# Editing a minibinder against an HxlR-type protein

The target was an HTH hxlR-type domain-containing protein from Mammaliicoccus.

Target sequence: MTSINEVKIEQNINHLIQNYGIQLLNYMSDCERDEKALLSVFDKVDDQIIKASLELLKQNNLINIRTEEIMPPNIYYHLTKDGELILQMIYKFESLNFE

Starting minibinder sequence: QPPSDPTIRRFRRMIANAKRSVKKSAADDDDGGGDPPPPPIDALREQARAAKALLLRWFLQQRGADPDLVLYAADAAVDLLRRALRRVRRRRR

The two are predicted to dock like this:
């Protein structure tokens, strides 16, 4: 049985592992980040790929946004509690030394 | 309570296989100087990647899975992989 939710979960796993999802979560690990700074850190990746990954993380409640109503508007991203838990899990595996 | 989904079942099998490998290595103390060859470090790296992917799948499929259970499973997998890495390194001395 493959539901639409299972297809979305597979896409999210691919983004977390292959399309910069983990790196995005890590960049938000200690504070919220504005969108321009985030895109400049990932400047070697097509902006649309990064924005698609951010949208999938938000759809899965791993991150959220805050918008400042100024001109131009600023968008800020931060981890949710679930995003923090995923990142904690990732950090446990990063403690392994394969060298 | 319904049976575990396929991802949880696969993860439990992975942990059980890793526990058997660690116990077998620890219990092989006098086998004519020949333990079974340990997995190469590249295989352990791939096991860590696979365990990470399975835990991510489990967490995302459960939509708010018990965070203590997810982190416990991660700790267990990391501990078993760390023990396997130590055994590989002792044999290289």
């Amino acid at each position: 049985m493959t539901s639409i939710n299972e297809v979305k979960i597979e896409q999210n796993i691919n983004h977390l592992i292959q399309n910069y999802g983990i790196q995005l979560l890590n960049y938000m690990s200690d504070c919220e980040r504005d969108e321009k700074a985030l895109l400049s850190v990932f400047d070697k990746v097509d902006d649309q790929i990064i924005k698609a990954s951010l949208e999938l993380l938000k759809q899965n409640n791993l991150i959220n946004i805050r918008t400042e109503e100024i001109m131009p508007p600023n968008i800020y991203y931060h981890l949710t509690k679930d995003g923090e838990l995923i990142l904690q899990m990732i950090y446990k595996f990063e403690s392994l030394n394969f060298e | 309570q319904p049976p575990s989904d396929p991802t949880i079942r696969r993860f439990r099998r992975m942990i059980a296989n890793a526990k058997r490998s660690v116990k077998k290595s620890a219990a092989d103390d006098d086998d004519g100087g020949g333990d079974p060859p340990p997995p190469p470090i590249d295989a352990l790296r791939e096991q860590a990647r696979a365990a990470k992917a399975l835990l991510l799948r489990w967490f995302l499929q459960q939509r708010g899975a018990d965070p203590d259970l997810v982190l416990y499973a991660a700790d267990a997998a990391v501990d078993l992989l760390r023990r396997a890495l130590r055994r590989v390194r002792r044999r290289r001395r």

All structures and binding outcomes here were computed predictions, not measurements.

## Around the target's F93 and F98

The first trial made two edits to the starting design: R45→M in helix 2 and V78→M in helix 3. The binder's R45 had rested against the target's F98, and V78 against the target's K92, F93 and L96. The result was a large predicted loss, and no reliable bound arrangement emerged. A long methionine may have fitted poorly where the compact valine sat, though either edit could have been responsible. The starting design remained the template, the best design so far and the base for new edits.

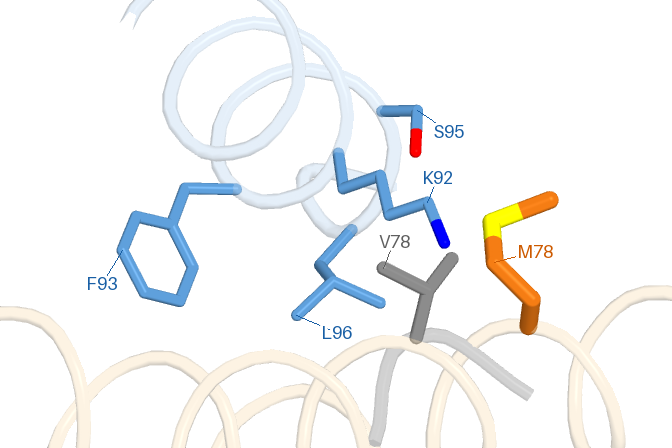
V78→M near the target's K92, F93, S95 and L96, with the old side chain gray, the new one orange and target residues blue. The close-ups each come from a single predicted structure, whose polar contacts are dashed; the text follows the consensus of the predictions, so the two can differ.

Next came K52→L and L60→A, both in helix 2. The lysine had touched the target's I90 and F93, and the leucine the target's I9. Computed binding went down sharply, and the binder could not be placed with confidence. Alanine probably gave up useful hydrophobic surface, but its effect could not be separated from that of the new leucine.

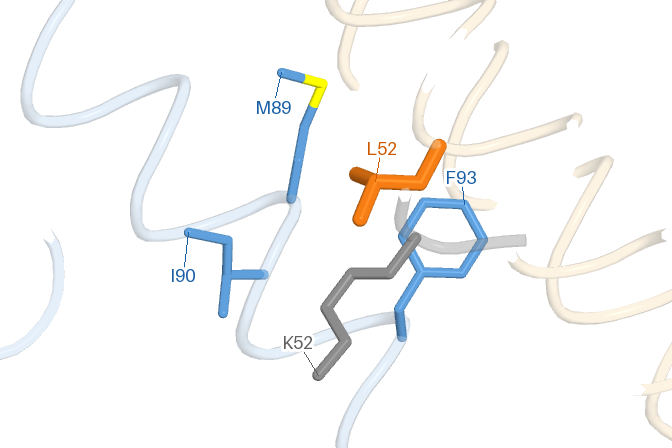
K52→L beside the target's M89, I90 and F93.

The third trial, I41→S with A48→M, changed two helix 2 residues that both lay against the target's F98. The pair was computed to be strongly unfavorable and gave no dependable complex. A small, polar serine offers an aromatic ring less cover than isoleucine does, while methionine needs more room than alanine. Either might have disturbed the seat for that ring.

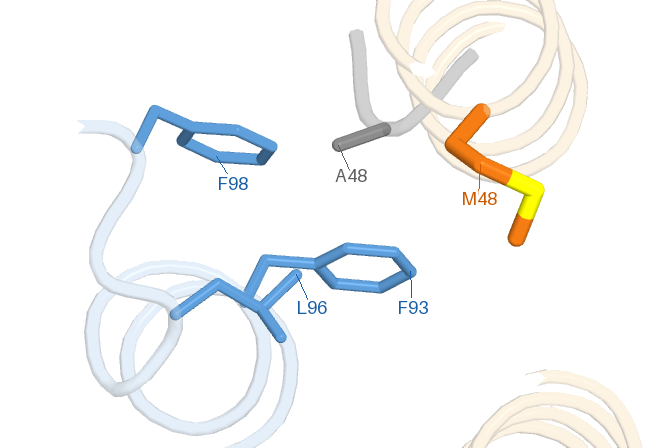
A48→M laid onto the template's pose, with the target's F93, L96 and F98.

## Where helix 2 met the target

K52→F was then paired with R57→A. The lysine had lain on the target's I90 and F93, while the arginine had formed a salt bridge with the target's E10 and leaned on its I13. Computed binding went up, and both edits entered the template.

The new F52 reached the target's I17, I22, M89, I90 and F93, whereas A57 only grazed the surface. Elsewhere, the binder's L60, Q61 and A74 picked up the target's I13, E6 and M89, respectively. An aromatic ring plausibly suited this oily patch better than a charged lysine, enough to outweigh the lost salt bridge, although neither edit was tested alone.

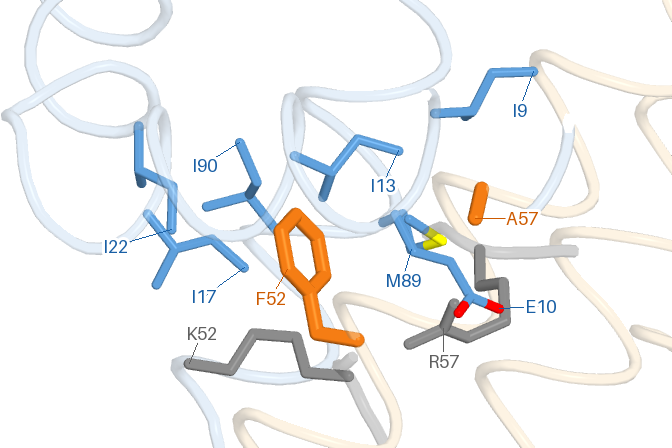
K52→F and R57→A among the target's I9, E10, I13, I17, I22, M89 and I90.

One position along from the binder's F52, A53→F replaced an alanine that had only brushed the target's I13 and I17. This brought a large predicted loss, with no trustworthy placement of the binder. Hydrophobic neighbours do not guarantee an empty pocket, and there may have been no room for a ring.

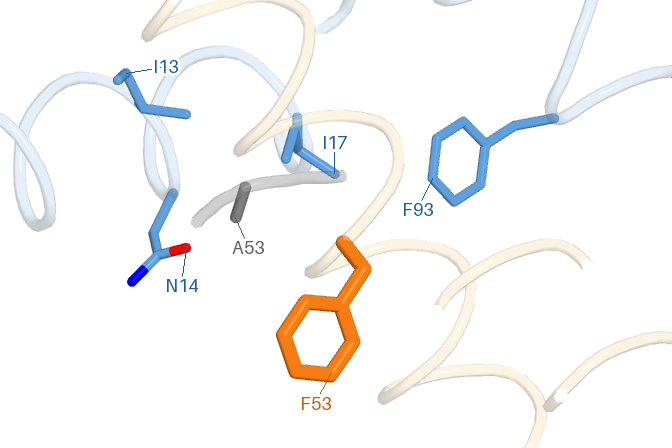
A53→F laid onto the template's pose, with the target's I13, N14, I17 and F93.

Q61→A removed a helix 2 glutamine that had touched and hydrogen-bonded to the target's E6. Computed binding fell steeply, and the model no longer settled on a convincing complex. Alanine's side chain cannot make a hydrogen bond, so the glutamine's polarity or reach may have helped position this end of the helix.

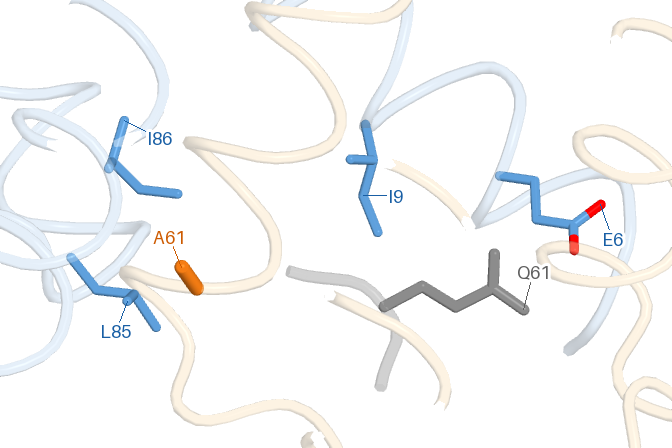
Q61→A laid onto the template's pose, with the target's E6, I9, L85 and I86.

The next trial combined F59→Y in helix 2 with L85→F in helix 3. The binder's F59 had contacted the target's D82, L85 and I86, and the binder's own L85 had contacted the target's L96 and F98. Together the edits were computed to be highly unfavorable, leaving the bound geometry uncertain. Both added bulk, so crowding at either site was a possible cause.

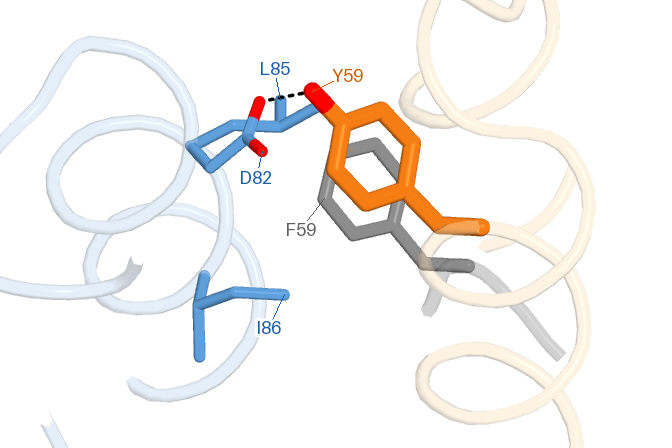
F59→Y next to the target's D82, L85 and I86.

F59→V changed the same phenylalanine, still lying against the target's D82, L85 and I86, with no accompanying edit. It gave a predicted gain and was carried forward.

Valine kept all three neighbours. The binder's R10 gained a salt bridge to the target's E6, and A53 settled against the target's I13, while the binder's F52, L60 and Q61 lost touch with the target's I22, I13 and E6, respectively. A smaller side chain may have let the helix seat more comfortably.

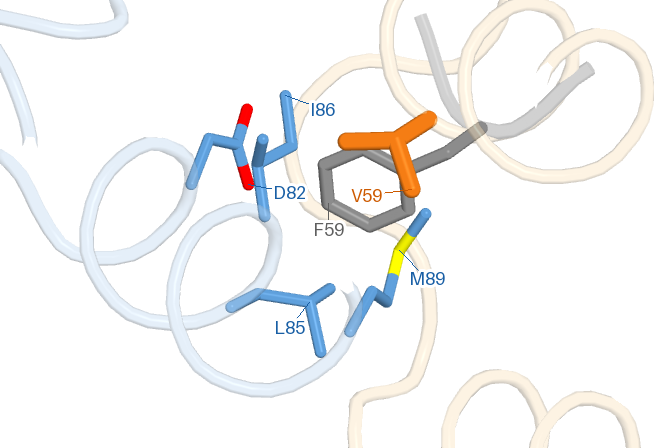
F59→V with the target's D82, L85, I86 and M89.

## Along the target's helix from D82 to F93

In the binder's loop between helices 2 and 3, A65→V replaced an alanine that had skimmed the target's D82 and L85. Computed binding was essentially unchanged, and the template kept alanine. Valine only brushed the target's L85, and the binder's R63 and G64 lost hydrogen bonds to the target's Q59 and D82, which suggests those bonds contributed little.

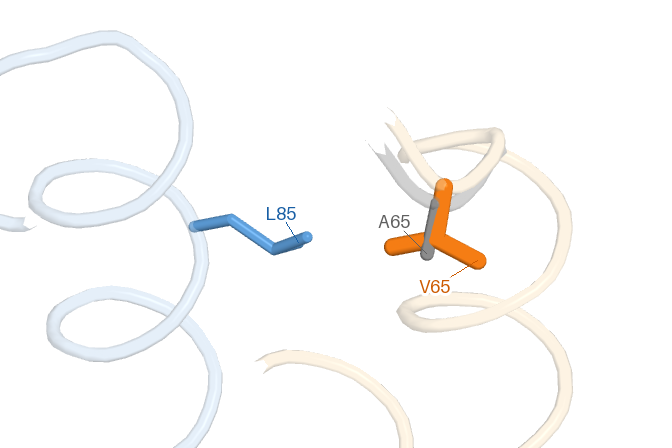
A65→V near the target's L85.

R10→A in helix 1 was tried with L71→R in helix 3. The original arginine had made the salt bridge to the target's E6, and the leucine had sat against the target's L85, Q88 and K92. A large predicted loss followed, with no well-defined complex. Putting a positive charge beside the target's K92 could have been costly, as could removing the salt bridge.

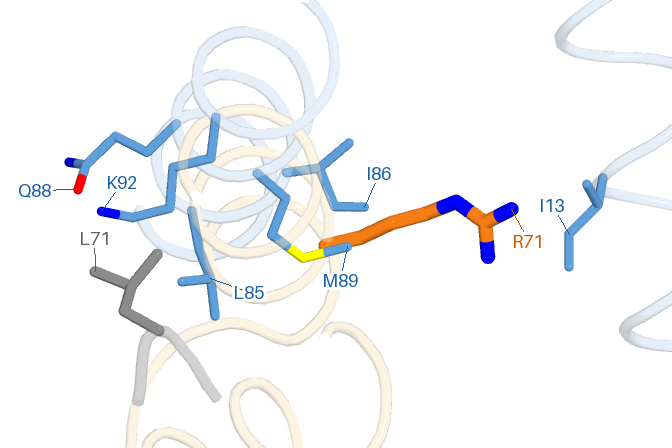
L71→R laid onto the template's pose, with the target's I13, L85, I86, Q88, M89 and K92.

Another pair, F52→I and L71→S, altered that same leucine along with the ring resting on the target's M89, I90 and F93. Computed binding dropped a long way, and the binder's position became uncertain. Both edits took away hydrophobic surface, probably thinning the packing against this target helix, though their separate effects were unknown.

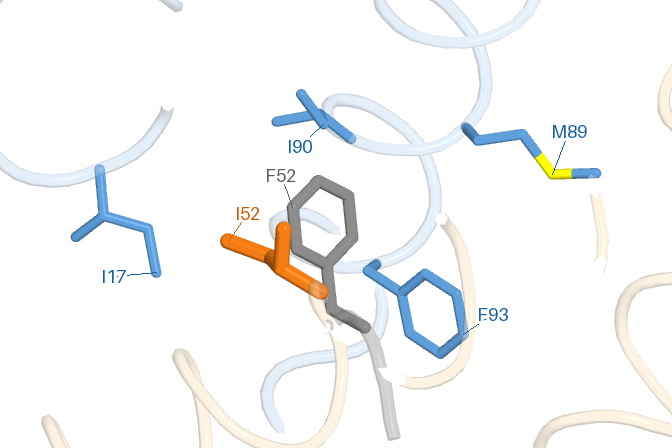
F52→I among the target's I17, M89, I90 and F93.

A74→Y changed a helix 3 alanine that had made only glancing contact with the target's K92 and F93. It was computed to be very unfavorable, and no credible bound model resulted. As at the binder's position 53, an aromatic ring may have been too large for the space.

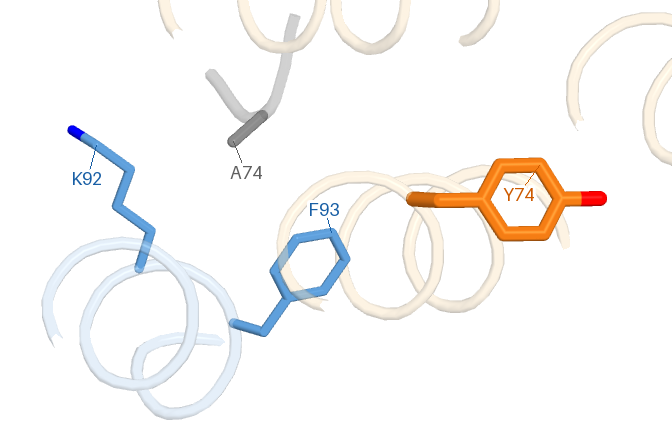
A74→Y laid onto the template's pose, with the target's K92 and F93.

## Near the target's I9 and its Q59 to L62 stretch

The following trial made L54→R in helix 2 and R63→G in the loop after it. The leucine had no consistent target partner, while the arginine had hydrogen-bonded to the backbone of the target's Q59 and touched its N61. The pair was computed to be favorable and became part of the template.

The new residues hardly met the target, with R54 grazing its I9 and G63 its D82. Farther away, the binder's P3 came to rest on the target's F42, and the binder's D5 and T7 hydrogen-bonded to the target's N26. The binder's R10 and G64 lost their links to the target's E6 and D82. A more flexible loop or a more polar helix surface might have allowed a rearrangement, but the local contacts did not explain the gain.

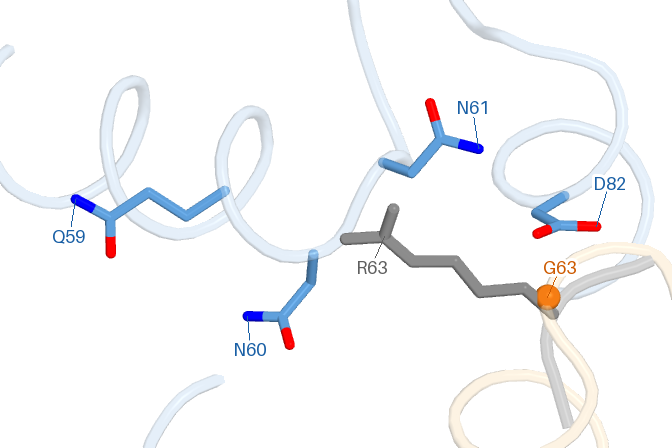
R63→G with the target's Q59, N60, N61 and D82.

A53→I revisited the helix 2 alanine, which now lightly touched the target's I9 and I13. Computed binding went down. Isoleucine made only faint contact with the target's I13 and I17. Although the binder's L60 and Q61 gained contact with the target's I9, its T7, I8 and R10 lost contacts with the target's N26, Y91 and E94. Taken with the phenylalanine trial, this suggested that the position needed to stay small.

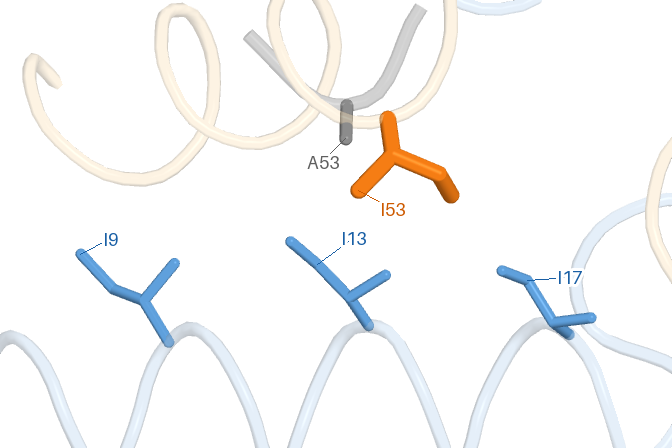
A53→I beside the target's I9, I13 and I17.

L60→V in helix 2 came with L81→M in helix 3. By now the binder's L60 lay against the target's N12, N60 and L62, and its L81 against the target's L96. The outcome was a predicted loss. Valine exchanged the target's N12 for I9, and methionine kept the target's L96. Despite some added contacts elsewhere, the binder's P3, D5 and T7 let go of the target's F42 and N26, which may have accounted for the decline.

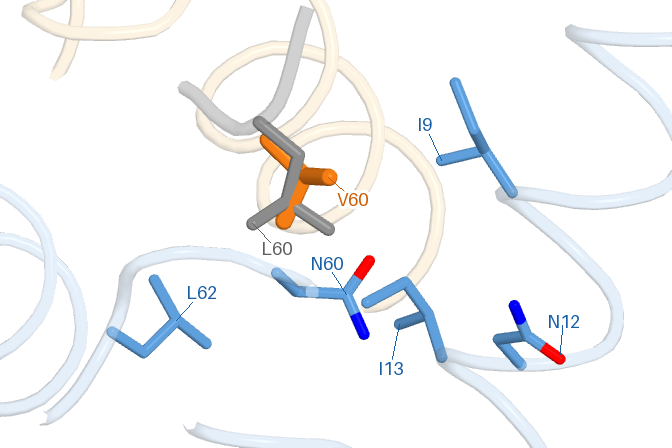
L60→V among the target's I9, N12, I13, N60 and L62.

The same L60→V edit was also paired with Q62→H, at a helix 2 position with no lasting target contact. This was computed to be unfavorable. The binder shifted, valine retained only the target's N60, histidine found no steady partner, and the same N-terminal contacts disappeared. The shorter side chain at position 60 was the likeliest common cause of these two losses, though it was never tried alone.

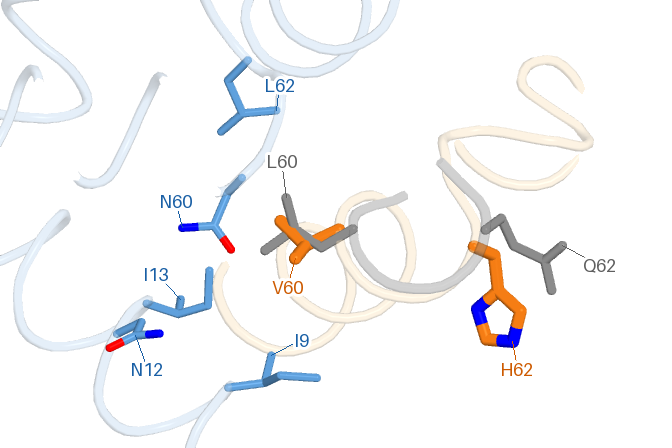
L60→V and Q62→H with the target's I9, N12, I13, N60 and L62.

## Branched side chains facing the target's D82 to F98

V78→I added one carbon to the helix 3 valine nestled against the target's K92, F93 and L96. The predicted loss was large. Isoleucine touched the same residues, but the binder moved, and its P3, D5 and T7 lost their partners. A tight site with little room beyond valine would fit both this result and the earlier trial containing methionine here.

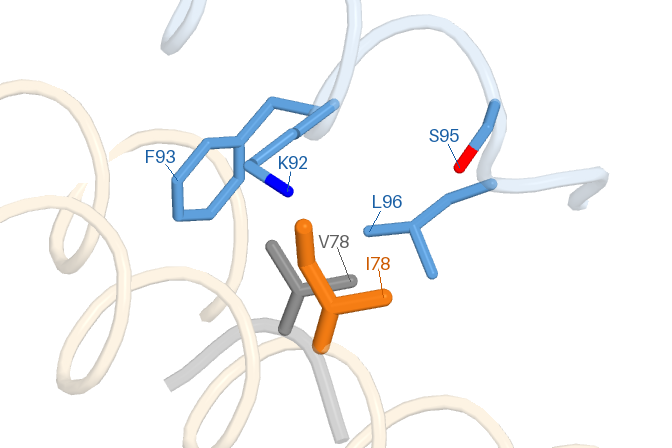
V78→I against the target's K92, F93, S95 and L96.

V59→I made the same substitution in helix 2, where valine had touched the target's D82, L85 and I86. Computed binding held about level, so valine stayed. Isoleucine kept those contacts and also reached the target's M89. This site apparently had room for the extra carbon but drew no clear benefit from it.

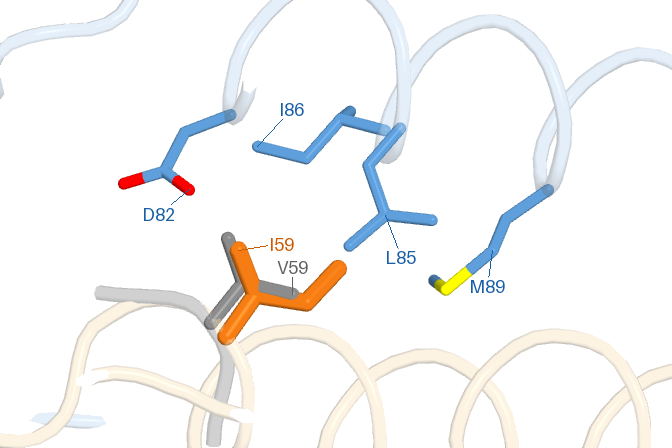
V59→I beside the target's D82, L85, I86 and M89.

L85→V shortened the binder's helix 3 leucine that had rested on the target's F98. There was no appreciable predicted change, and the edit was not kept. Valine still reached the ring, suggesting that a smaller hydrophobic side chain was enough here.

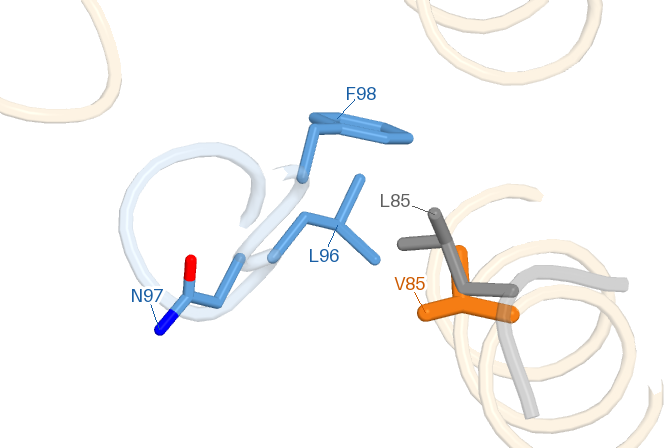
L85→V near the target's L96, N97 and F98.

## The whole interface

The best design carried K52→F, L54→R, R57→A, F59→V and R63→G. Together they gave a large predicted gain over the start and a confidently modelled interface.

Final sequence: QPPSDPTIRRFRRMIANAKRSVKKSAADDDDGGGDPPPPPIDALREQARAAFARLLAWVLQQGGADPDLVLYAADAAVDLLRRALRRVRRRRR

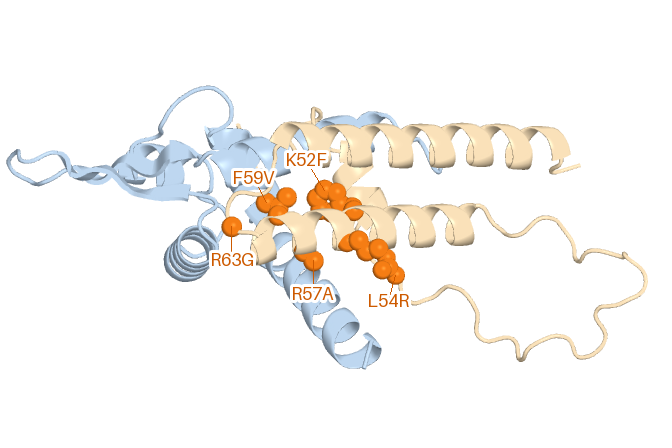
The final complex, with the target pale blue, the binder pale orange and side chains that differ from the start shown as orange spheres.

The predictions favored a closely fitted hydrophobic face against the target's L85, I86, M89, I90, F93, L96 and F98. On the binder, that meant phenylalanine at 52, valine or isoleucine at 59 and valine at 78. Paired edits also pointed to keeping leucine at 60 and 71, and to leaving the binder's I41, R45 and A48 in place around the target's F98. The binder's position 85 accepted either leucine or valine.

At the edges, the predictions favored keeping the binder's Q61, with arginine at 54 and glycine at 63 supported only as a pair. The binder's N-terminal region also lay on the target in the final model, with I8 and F11 on the target's I22 and I90, and D5 and T7 bonded to the target's N26. Losing contacts there repeatedly accompanied lower computed binding.

What the predictions disfavored most clearly was extra bulk at the binder's positions 53, 74 and 78. With less certainty, they also argued against shortening the binder's L60 or placing a polar or charged side chain at 71.